Antibody substitutions at the surface of RsfS

The ribosomal silencing factor RsfS, from Gammaproteobacteria, poses a mixed chemical problem. At this site, aromatic and aliphatic side chains that tend to avoid water lie beside acidic ones that need water or a polar partner. An antibody Fv has to accommodate both. Every structure and effect described here is computed, not measured.

Target sequence: MKNSDLKLICLDTLDDMKAKDVLALDIRGVSGFADWFIIATASSSRNAKAVSNKIIEAVKSNQLHVIGVEGQEDSEWVLIDCGDVVVNVMQQDTREFYDLESLWGETTLISA

Starting design: VH: QVQLQESGPGLVKPSQTLSLTCSFSGFSPSKKPIEDGWIRQPSGKGLEWLAYILANFVYVYNPSLKSRLTISKDTSKNQVSLKITSVTAADTAVYFCARARKLYLEYWGQGTLVTVSS VL: DIQMTQSTSSLSASVGDRVTITCRASQRINNYLAWYQQKPGKAVKLLIYYASSLQSGVPSRFSGSGSGTDYTLTISSLQQEDFATYFCQQYRRFPVTFGQGTKLEIK

Folding the sequences together gives this model.
């Protein structure tokens, strides 16, 4: 399965689940841990859990592996490592606090 | 109870790679994401943040050191490591590891001195 | 980058004094400011986070205040063990940055 297929699976799932403010960052030349870093806003802990579970299901149903999941228990920030694509489902206040998208829009590079 | 212990080489020659390890003990298992970082302090000078691990897969580096830094984590050993490549005398400092909460540094190690000298 | 300035590098005081240490950010930091105490040979100790929240286990004589760009650490009645170097840190934006420190010395 191609990286573009995995990215599309994750983005389509986020759209289907009505996740807000979806951002896909191309981190291929600047990171060793992934090709795409996707950030989406969930409206609540319950919504974040539902969205993250749906992503996990979609990836697995397409014969791809989920390498790891972090943060599902409290669901303020759920990180789903799908290998070449890392998906972040965050509640709005947590997303605003960490402001991960501005890290790559300036001088800070993500490196593994 | 809780302890952070830095381990490092003490003396490193210029152009070599400096490797540091931080061991964590006494912390209760956490259901929240764990944030760990490295800070350094040259003799008689201020503190300089070097790197964070904010989640298992999110690494943030101080751009002033460009791409010379690599932070990594070994969860099975409760250890976090930092490498600095191509060191010079400017890298001589006391190096601290720390555990953060929402980017403020809740617990610090005692620090370990690394001297870069011919 | 956000620069943190502690205008006083050294301050002399006596036990029992009220001491105020200041820290200024080059831009607004929305109270994302922490204060630390450093003594030689010891681990650095967190005192205050979010400008005014007292860290667990820190004596109540320590307090923090301020907003916007100007922040202060106050020690209401200085004790012998309080002679140390004090640093502020902003954590509003990367790179996180520290003030250069204020050394509190015995008068």
């Amino acid at each position: 399965m191609k990286n573009s297929d995995l990215k599309l699976i994750c983005l389509d799932t986020l759209d289907d689940m009505k996740a807000k403010d979806v951002l896909a960052l191309d981190i291929r030349g600047v990171s060793g841990f992934a090709d795409w870093f996707i950030i989406a806003t969930a409206s609540s802990s319950r919504n974040a859990k539902a969205v993250s579970n749906k992503i996990i299901e979609a990836v697995k149903s397409n014969q791809l592996h989920v390498i790891g999941v972090e943060g599902q228990e409290d669901s303020e920030w759920v990180l789903i490592d799908c290998g070449d694509v890392v998906v972040n489902v965050m509640q709005q206040d947590t997303r605003e606090f960490y402001d991960l998208e501005s890290l790559w829009g300036e001088t800070t590079l993500i490196s593994a | 109870q809780v302890q952070l212990q830095e381990s490092g080489p003490g003396l490193v020659k210029p152009s070599q790679t400096l490797s540091l390890t931080c061991s964590f003990s006494g912390f209760s298992p956490s259901k929240k994401p764990i944030e760990d970082g490295w800070i350094r302090q040259p003799s008689g000078k201020g503190l300089e943040w070097l790197a964070y691990i904010l989640a298992n897969f999110v690494y943030v580096y101080n751009p002033s050191l460009k791409s010379r830094l690599t932070i990594s984590k070994d969860t099975s050993k409760n250890q976090v490591s930092l490498k600095i490549t191509s060191v010079t005398a400017a890298d001589t400092a006391v190096y601290f590891c720390a555990r953060a909460r929402k980017l403020y540094l809740e617990y610090w190690g005692q620090g370990t001195l690394v001297t870069v000298s011919s | 980058d956000i620069q943190m300035t502690q205008s006083t590098s050294s301050l002399s005081a006596s036990v029992g004094d009220r001491v105020t240490i200041t820290c200024r950010a080059s831009q607004r930091i929305n109270n994302y400011l922490a204060w630390y105490q450093q003594k030689p040979g010891k681990a650095v100790k967190l005192l205050i986070y979010y400008a005014s929240s007292l860290q667990s286990g820190v004596p109540s004589r320590f307090s923090g205040s301020g907003s916007g760009t100007d922040y202060t650490l106050t020690i209401s009645s200085l004790q012998q063990e309080d002679f140390a170097t004090y640093f502020c840190q902003q954590y509003r934006r990367f790179p996180v940055t520290f003030g250069q420190g204020t050394k509190l010395e015995i008068k």

Residues are numbered sequentially along each chain, not by an antibody scheme. Heavy and light denote the antibody's chains. Each variant is made from and compared with the current lead, initially the starting design.

Heavy L103, in CDR-H3, rests against target F97 and Y98. Would heavy L103V make the binder better? Probably not; it looks unchanged, and leucine stays. Valine reaches the same rings, which suggests that a shorter hydrophobic side chain suffices.

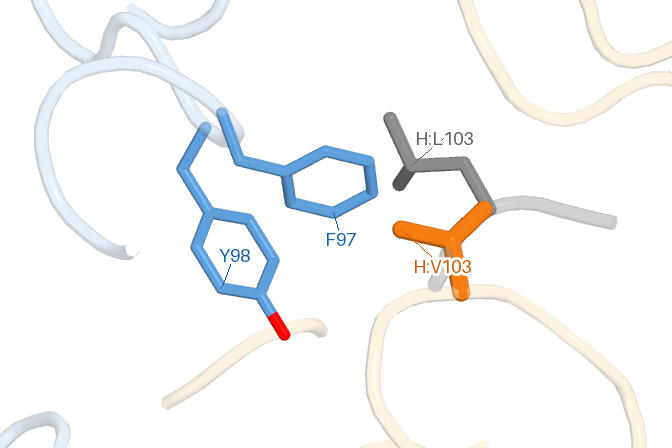
Heavy L103V beside target F97 and Y98, with the old side chain gray, the new one orange and target residues blue. Dashes in these pictures mark polar contacts in a single prediction; the text counts only contacts that most of the models share.

Does heavy L103I, replacing that same leucine against target F97 and Y98, improve on the current lead? No, predicted binding is on a par, and it is not kept. Isoleucine also meets both rings, so the position seems indifferent to how these aliphatic side chains branch.

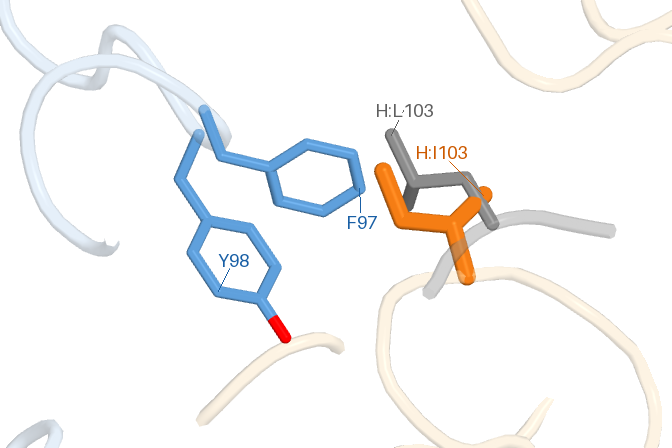
Heavy L103I beside target F97 and Y98.

Light F94, in CDR-L3, lies against target L103. What does light F94L do to affinity? It leaves predicted affinity about where it was, and phenylalanine stays. The new leucine only grazes target L103, so close packing here may contribute little.

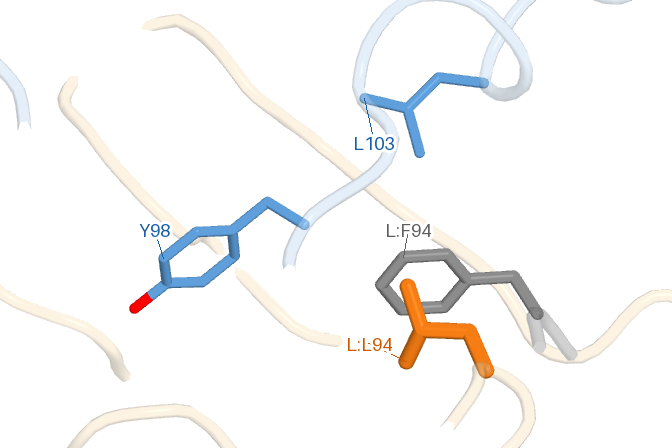
Light F94L with target Y98 and L103.

Heavy L54, in CDR-H2, touches target Y98. Would heavy L54R make a better binder? Probably not; it looks worse and is set aside. The variant has no reliable modelled placement on the target. One possible reason is that a long, charged arginine fits poorly where leucine made a nonpolar contact.

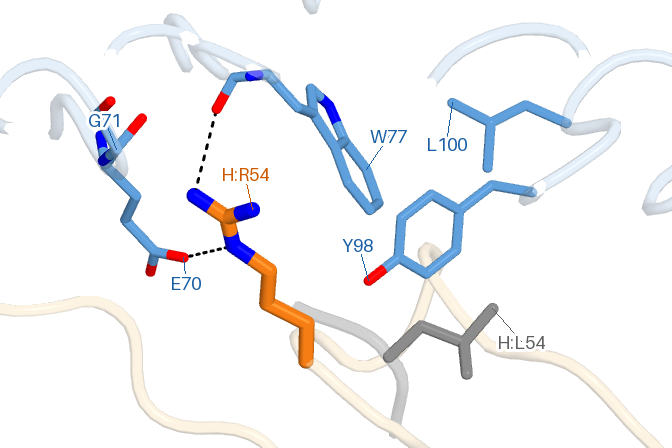
Heavy L54R among target E70, W77, Y98 and L100.

Heavy F57 touches target D81, heavy Y59 touches target A112, and light F94 touches target L103. Does heavy F57K + heavy Y59E + light F94L improve binding? No, predicted binding declines sharply, and none is kept. The complex is too uncertain to assign contacts. Since light F94L alone is tolerated, suspicion falls on exchanging the heavy-chain rings for charges, though neither exchange is isolated.

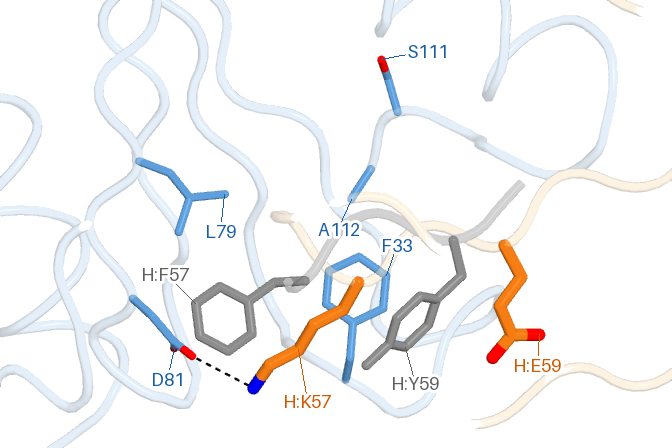
Heavy F57K + Y59E with target F33, L79, D81 and A112.

Heavy K102, in CDR-H3, leans on target F97. What does heavy K102M do to affinity? Predicted affinity hardly moves, so lysine stays. Methionine keeps the contact, suggesting that lysine's long hydrocarbon stem matters more than its charge. Elsewhere, heavy K31 meets target D74 and heavy K32 forms a salt bridge with target E76, while heavy V58 loses target W77.

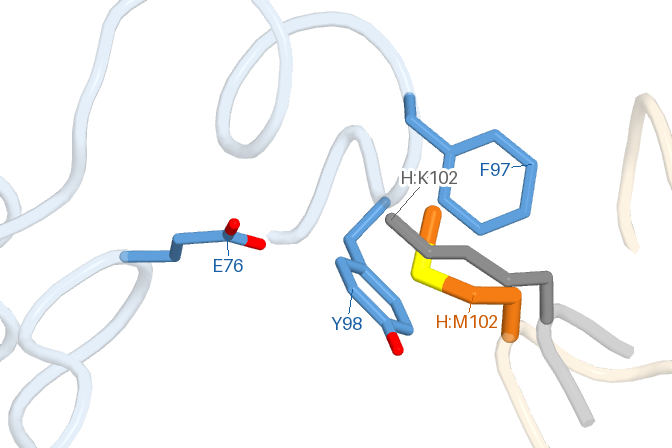
Heavy K102M near target E76, F97 and Y98.

Would heavy K102V, replacing the same lysine on target F97, make the binder better? Probably not; it looks far worse and is dropped. No dependable arrangement of the complex emerges. Valine is hydrophobic like methionine, but it is short and branches near the backbone, so it may lack the necessary reach and flexibility.

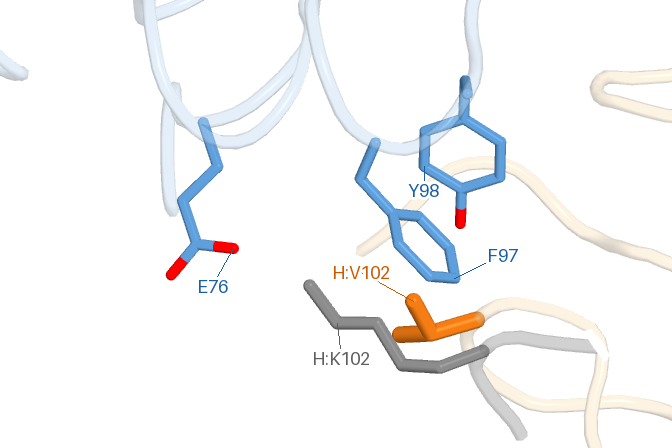
Heavy K102V near target E76, F97 and Y98.

Heavy E35, in CDR-H1, hydrogen-bonds to target Y98, heavy V58 touches target F37 and W77, and heavy L103 meets target F97 and Y98. Does heavy E35R + V58T + L103K improve on the current lead? No, predicted binding falls steeply, and the lead stands. The new contacts cannot be established. Reversing a hydrogen-bond partner's charge and making hydrophobic contacts more polar could each hurt, but their effects cannot be separated.

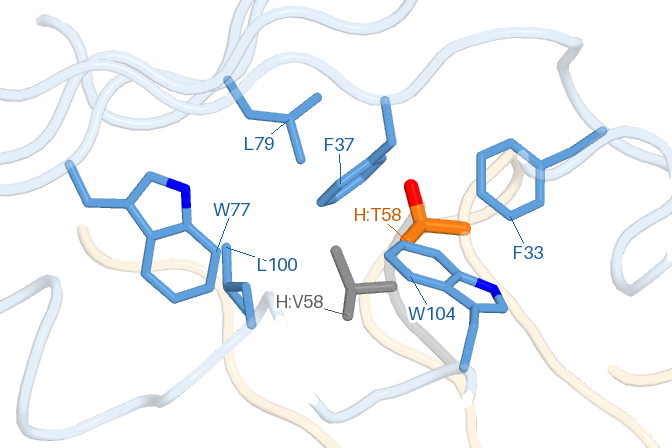
Heavy V58T among target F33, F37, W77 and L79.

Heavy Y61 has no steady target contact, unlike heavy E35 on target Y98 and heavy V58 on target F37 and W77. What does heavy E35M + V58L + Y61G do to affinity? It greatly reduces predicted affinity and is not carried forward. The antibody's placement is again uncertain. A lost hydrogen bond, crowding by leucine and a backbone loosened by glycine are all possible causes.

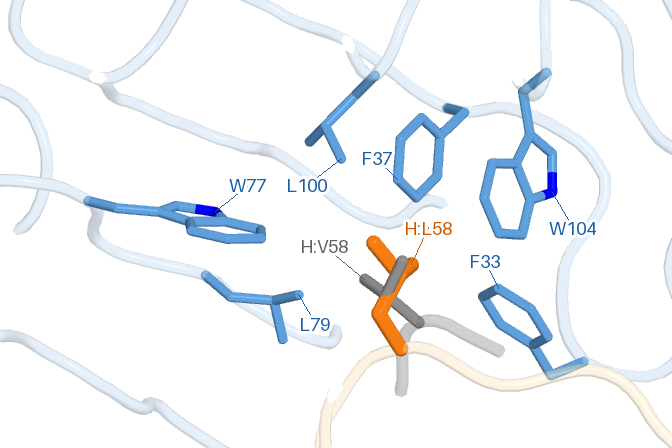
Heavy V58L among target F33, F37, W77 and L79.

Would heavy K102F, putting a ring where lysine touches target F97, make a better binder? Probably not; it looks far worse, and lysine remains. There is no trustworthy structure to inspect. With methionine tolerated and both valine and phenylalanine disfavored, the position appears to need a slender, flexible side chain.

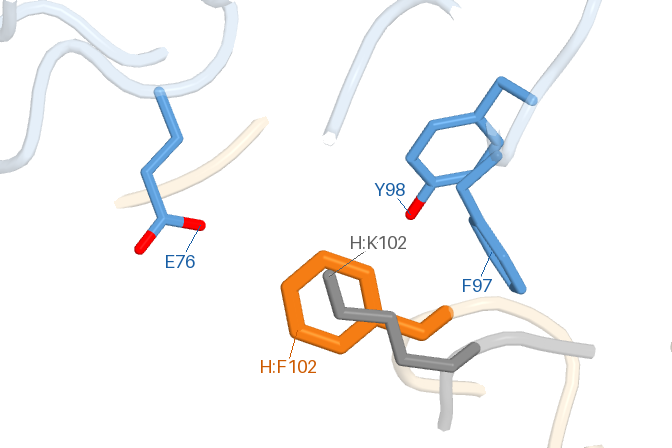
Heavy K102F near target E76, F97 and Y98.

Light Y32, in CDR-L1, also sits against target F97. Does light Y32M improve binding over the current lead? No, modelled binding declines, and tyrosine is retained. The variant's contacts are unresolved, but a flat ring may suit the target's phenylalanine better here than a flexible chain does.

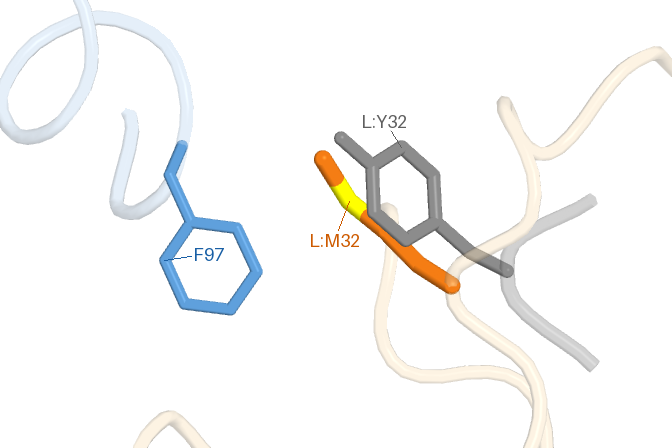
Light Y32M beside target F97.

Heavy Y59, in CDR-H2, touches target A112 at the end of the target chain. What does heavy Y59P do to affinity? It raises predicted affinity, and this variant becomes the current lead. Proline lies against target F33 instead. Heavy A55 gains target L79 and heavy K32 forms a salt bridge with target E76, while heavy V58 loses target W77. Proline's restricted backbone may settle the loop against this hydrophobic patch.

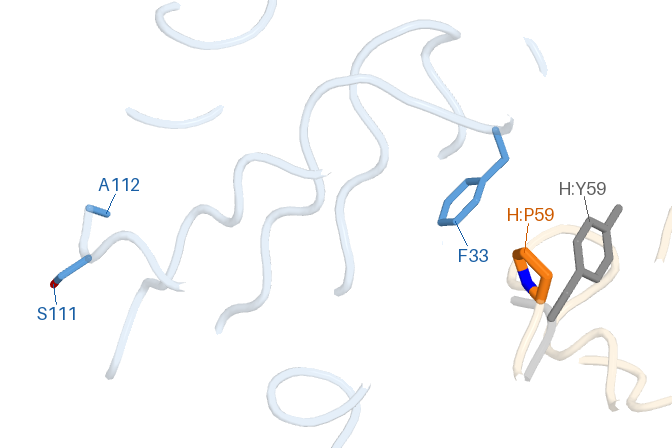
Heavy Y59P with target F33, S111 and A112.

Next along that loop, heavy V60 contacts target L103. Would heavy V60L make the binder better? Probably not; it looks far worse, and valine stays. Leucine still touches target L103, while heavy K32 loses contact with target D74. These contacts do not explain so large a drop, though the extra bulk may be hard to accommodate.

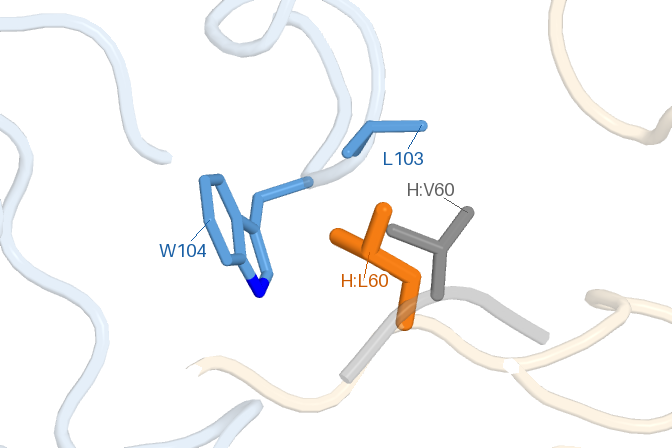
Heavy V60L beside target L103 and W104.

Heavy P33, in CDR-H1, rests on target G71 and W77. Does heavy P33I improve binding? Yes, predicted binding improves, and it joins heavy Y59P in the current lead. Isoleucine keeps those contacts and adds target E70. Heavy S30 hydrogen-bonds to target E73, and the backbone of heavy K31 bonds to that of target G71 and Q72, although heavy K32 loses salt bridges with target D74 and E76. Removing proline may free the loop to fit more closely.

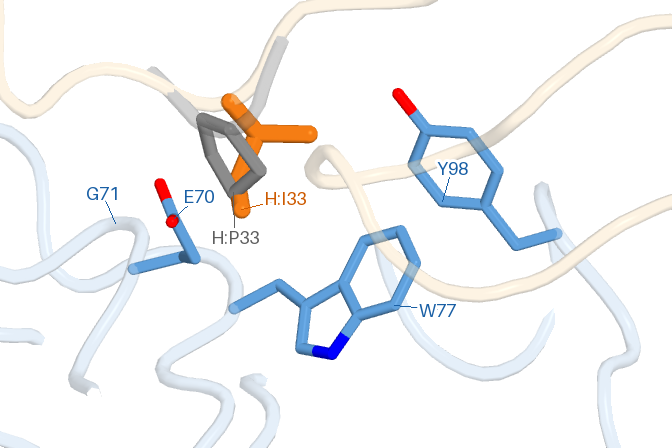
Heavy P33I among target E70, G71, W77 and Y98.

With that isoleucine touching target E70, G71 and W77, what does heavy I33F do to affinity? It reduces predicted affinity, so isoleucine stays. Phenylalanine contacts target W77 and Y98 but leaves E70 and G71, and the new hydrogen bonds from heavy S30 and K31 disappear. The larger ring may push the loop into a less favorable position.

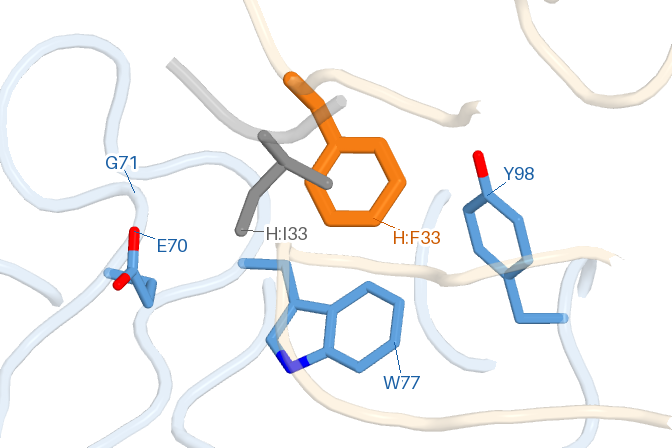
Heavy I33F among target E70, G71, W77 and Y98.

Heavy A55, in CDR-H2, now touches target W77. Would heavy A55Q make the binder better? Probably, yes, and it enters the current lead. Glutamine lies along target E70, W77 and L79 and hydrogen-bonds to the backbone of W77, while heavy I33 gains target E76 and Y98. Its length and amide seem to supply both packing and a polar partner. The hydrogen bonds from heavy S30 and K31 vanish here too, so they appear dispensable.

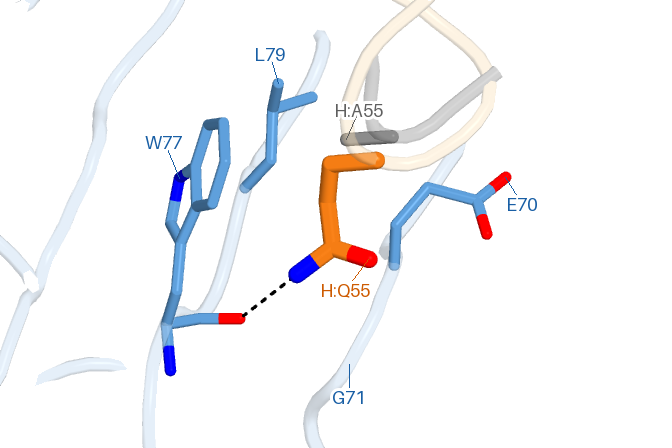
Heavy A55Q among target E70, G71, W77 and L79.

Heavy K32 now lacks a steady partner, heavy F57 touches target F33, L79, D81 and V86, and heavy P59 touches target F33. Does heavy K32G + F57V + P59K improve on the current lead? Yes, predicted binding improves, and all three are kept. Valine and lysine preserve their predecessors' contacts, while glycine just brushes target G71 and D74. Heavy K31 gains a backbone-to-backbone hydrogen bond with target D74, and heavy V58 reaches target F33. A more flexible CDR-H1 and less bulk in CDR-H2 may help, but no single substitution can take the credit.

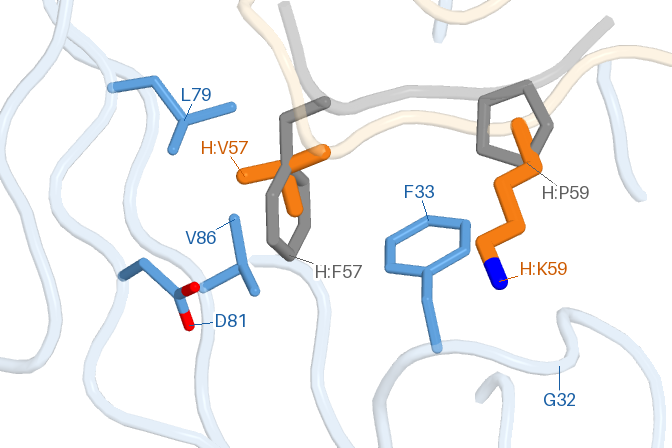
Heavy F57V + P59K with target F33, L79, D81 and V86.

The best design overall carries heavy K32G + P33I + A55Q + F57V + Y59K, with the light chain unchanged. It is predicted to bind far better than the start, and its interface is modelled with confidence.

Final design: VH: QVQLQESGPGLVKPSQTLSLTCSFSGFSPSKGIIEDGWIRQPSGKGLEWLAYILQNVVKVYNPSLKSRLTISKDTSKNQVSLKITSVTAADTAVYFCARARKLYLEYWGQGTLVTVSS VL: DIQMTQSTSSLSASVGDRVTITCRASQRINNYLAWYQQKPGKAVKLLIYYASSLQSGVPSRFSGSGSGTDYTLTISSLQQEDFATYFCQQYRRFPVTFGQGTKLEIK

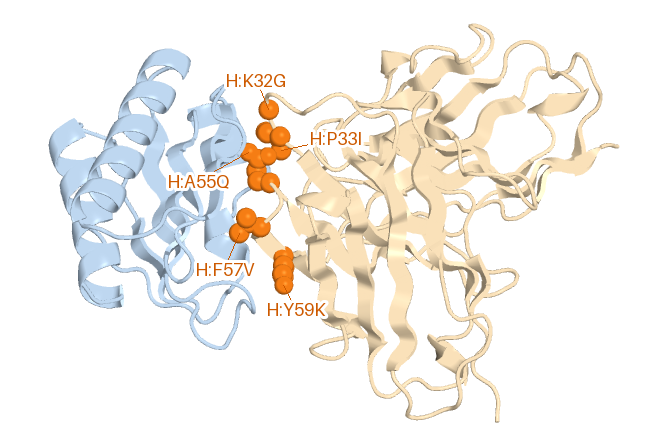
The whole final complex, with the target pale blue, the binder pale orange and side chains that differ from the start as orange spheres.

What, then, does this target want from a binder? Around target F97 and Y98, the predictions favor an aromatic ring at light 32, an aliphatic side chain at heavy 103, and a long, unbranched one at heavy 102, where the final lysine also forms a salt bridge with target E76. Heavy E35 supplies a hydrogen bond to target Y98, though it is never varied alone.

Around target W77, they favor isoleucine at heavy 33, leucine at heavy 54, and a glutamine at heavy 55 that reaches the target backbone. Valines at heavy 57 and 58 cover the patch around target F33, F37 and L79, with proline or, in the final combination, lysine at heavy 59 touching target F33. A compact valine at heavy 60 suits target L103.

The predictions disfavor valine or phenylalanine at heavy 102, phenylalanine in place of isoleucine at heavy 33, arginine at heavy 54, leucine at heavy 60 and methionine at light 32. Hydrophobic character alone does not appear to be enough: the length and shape of a side chain must also suit its position.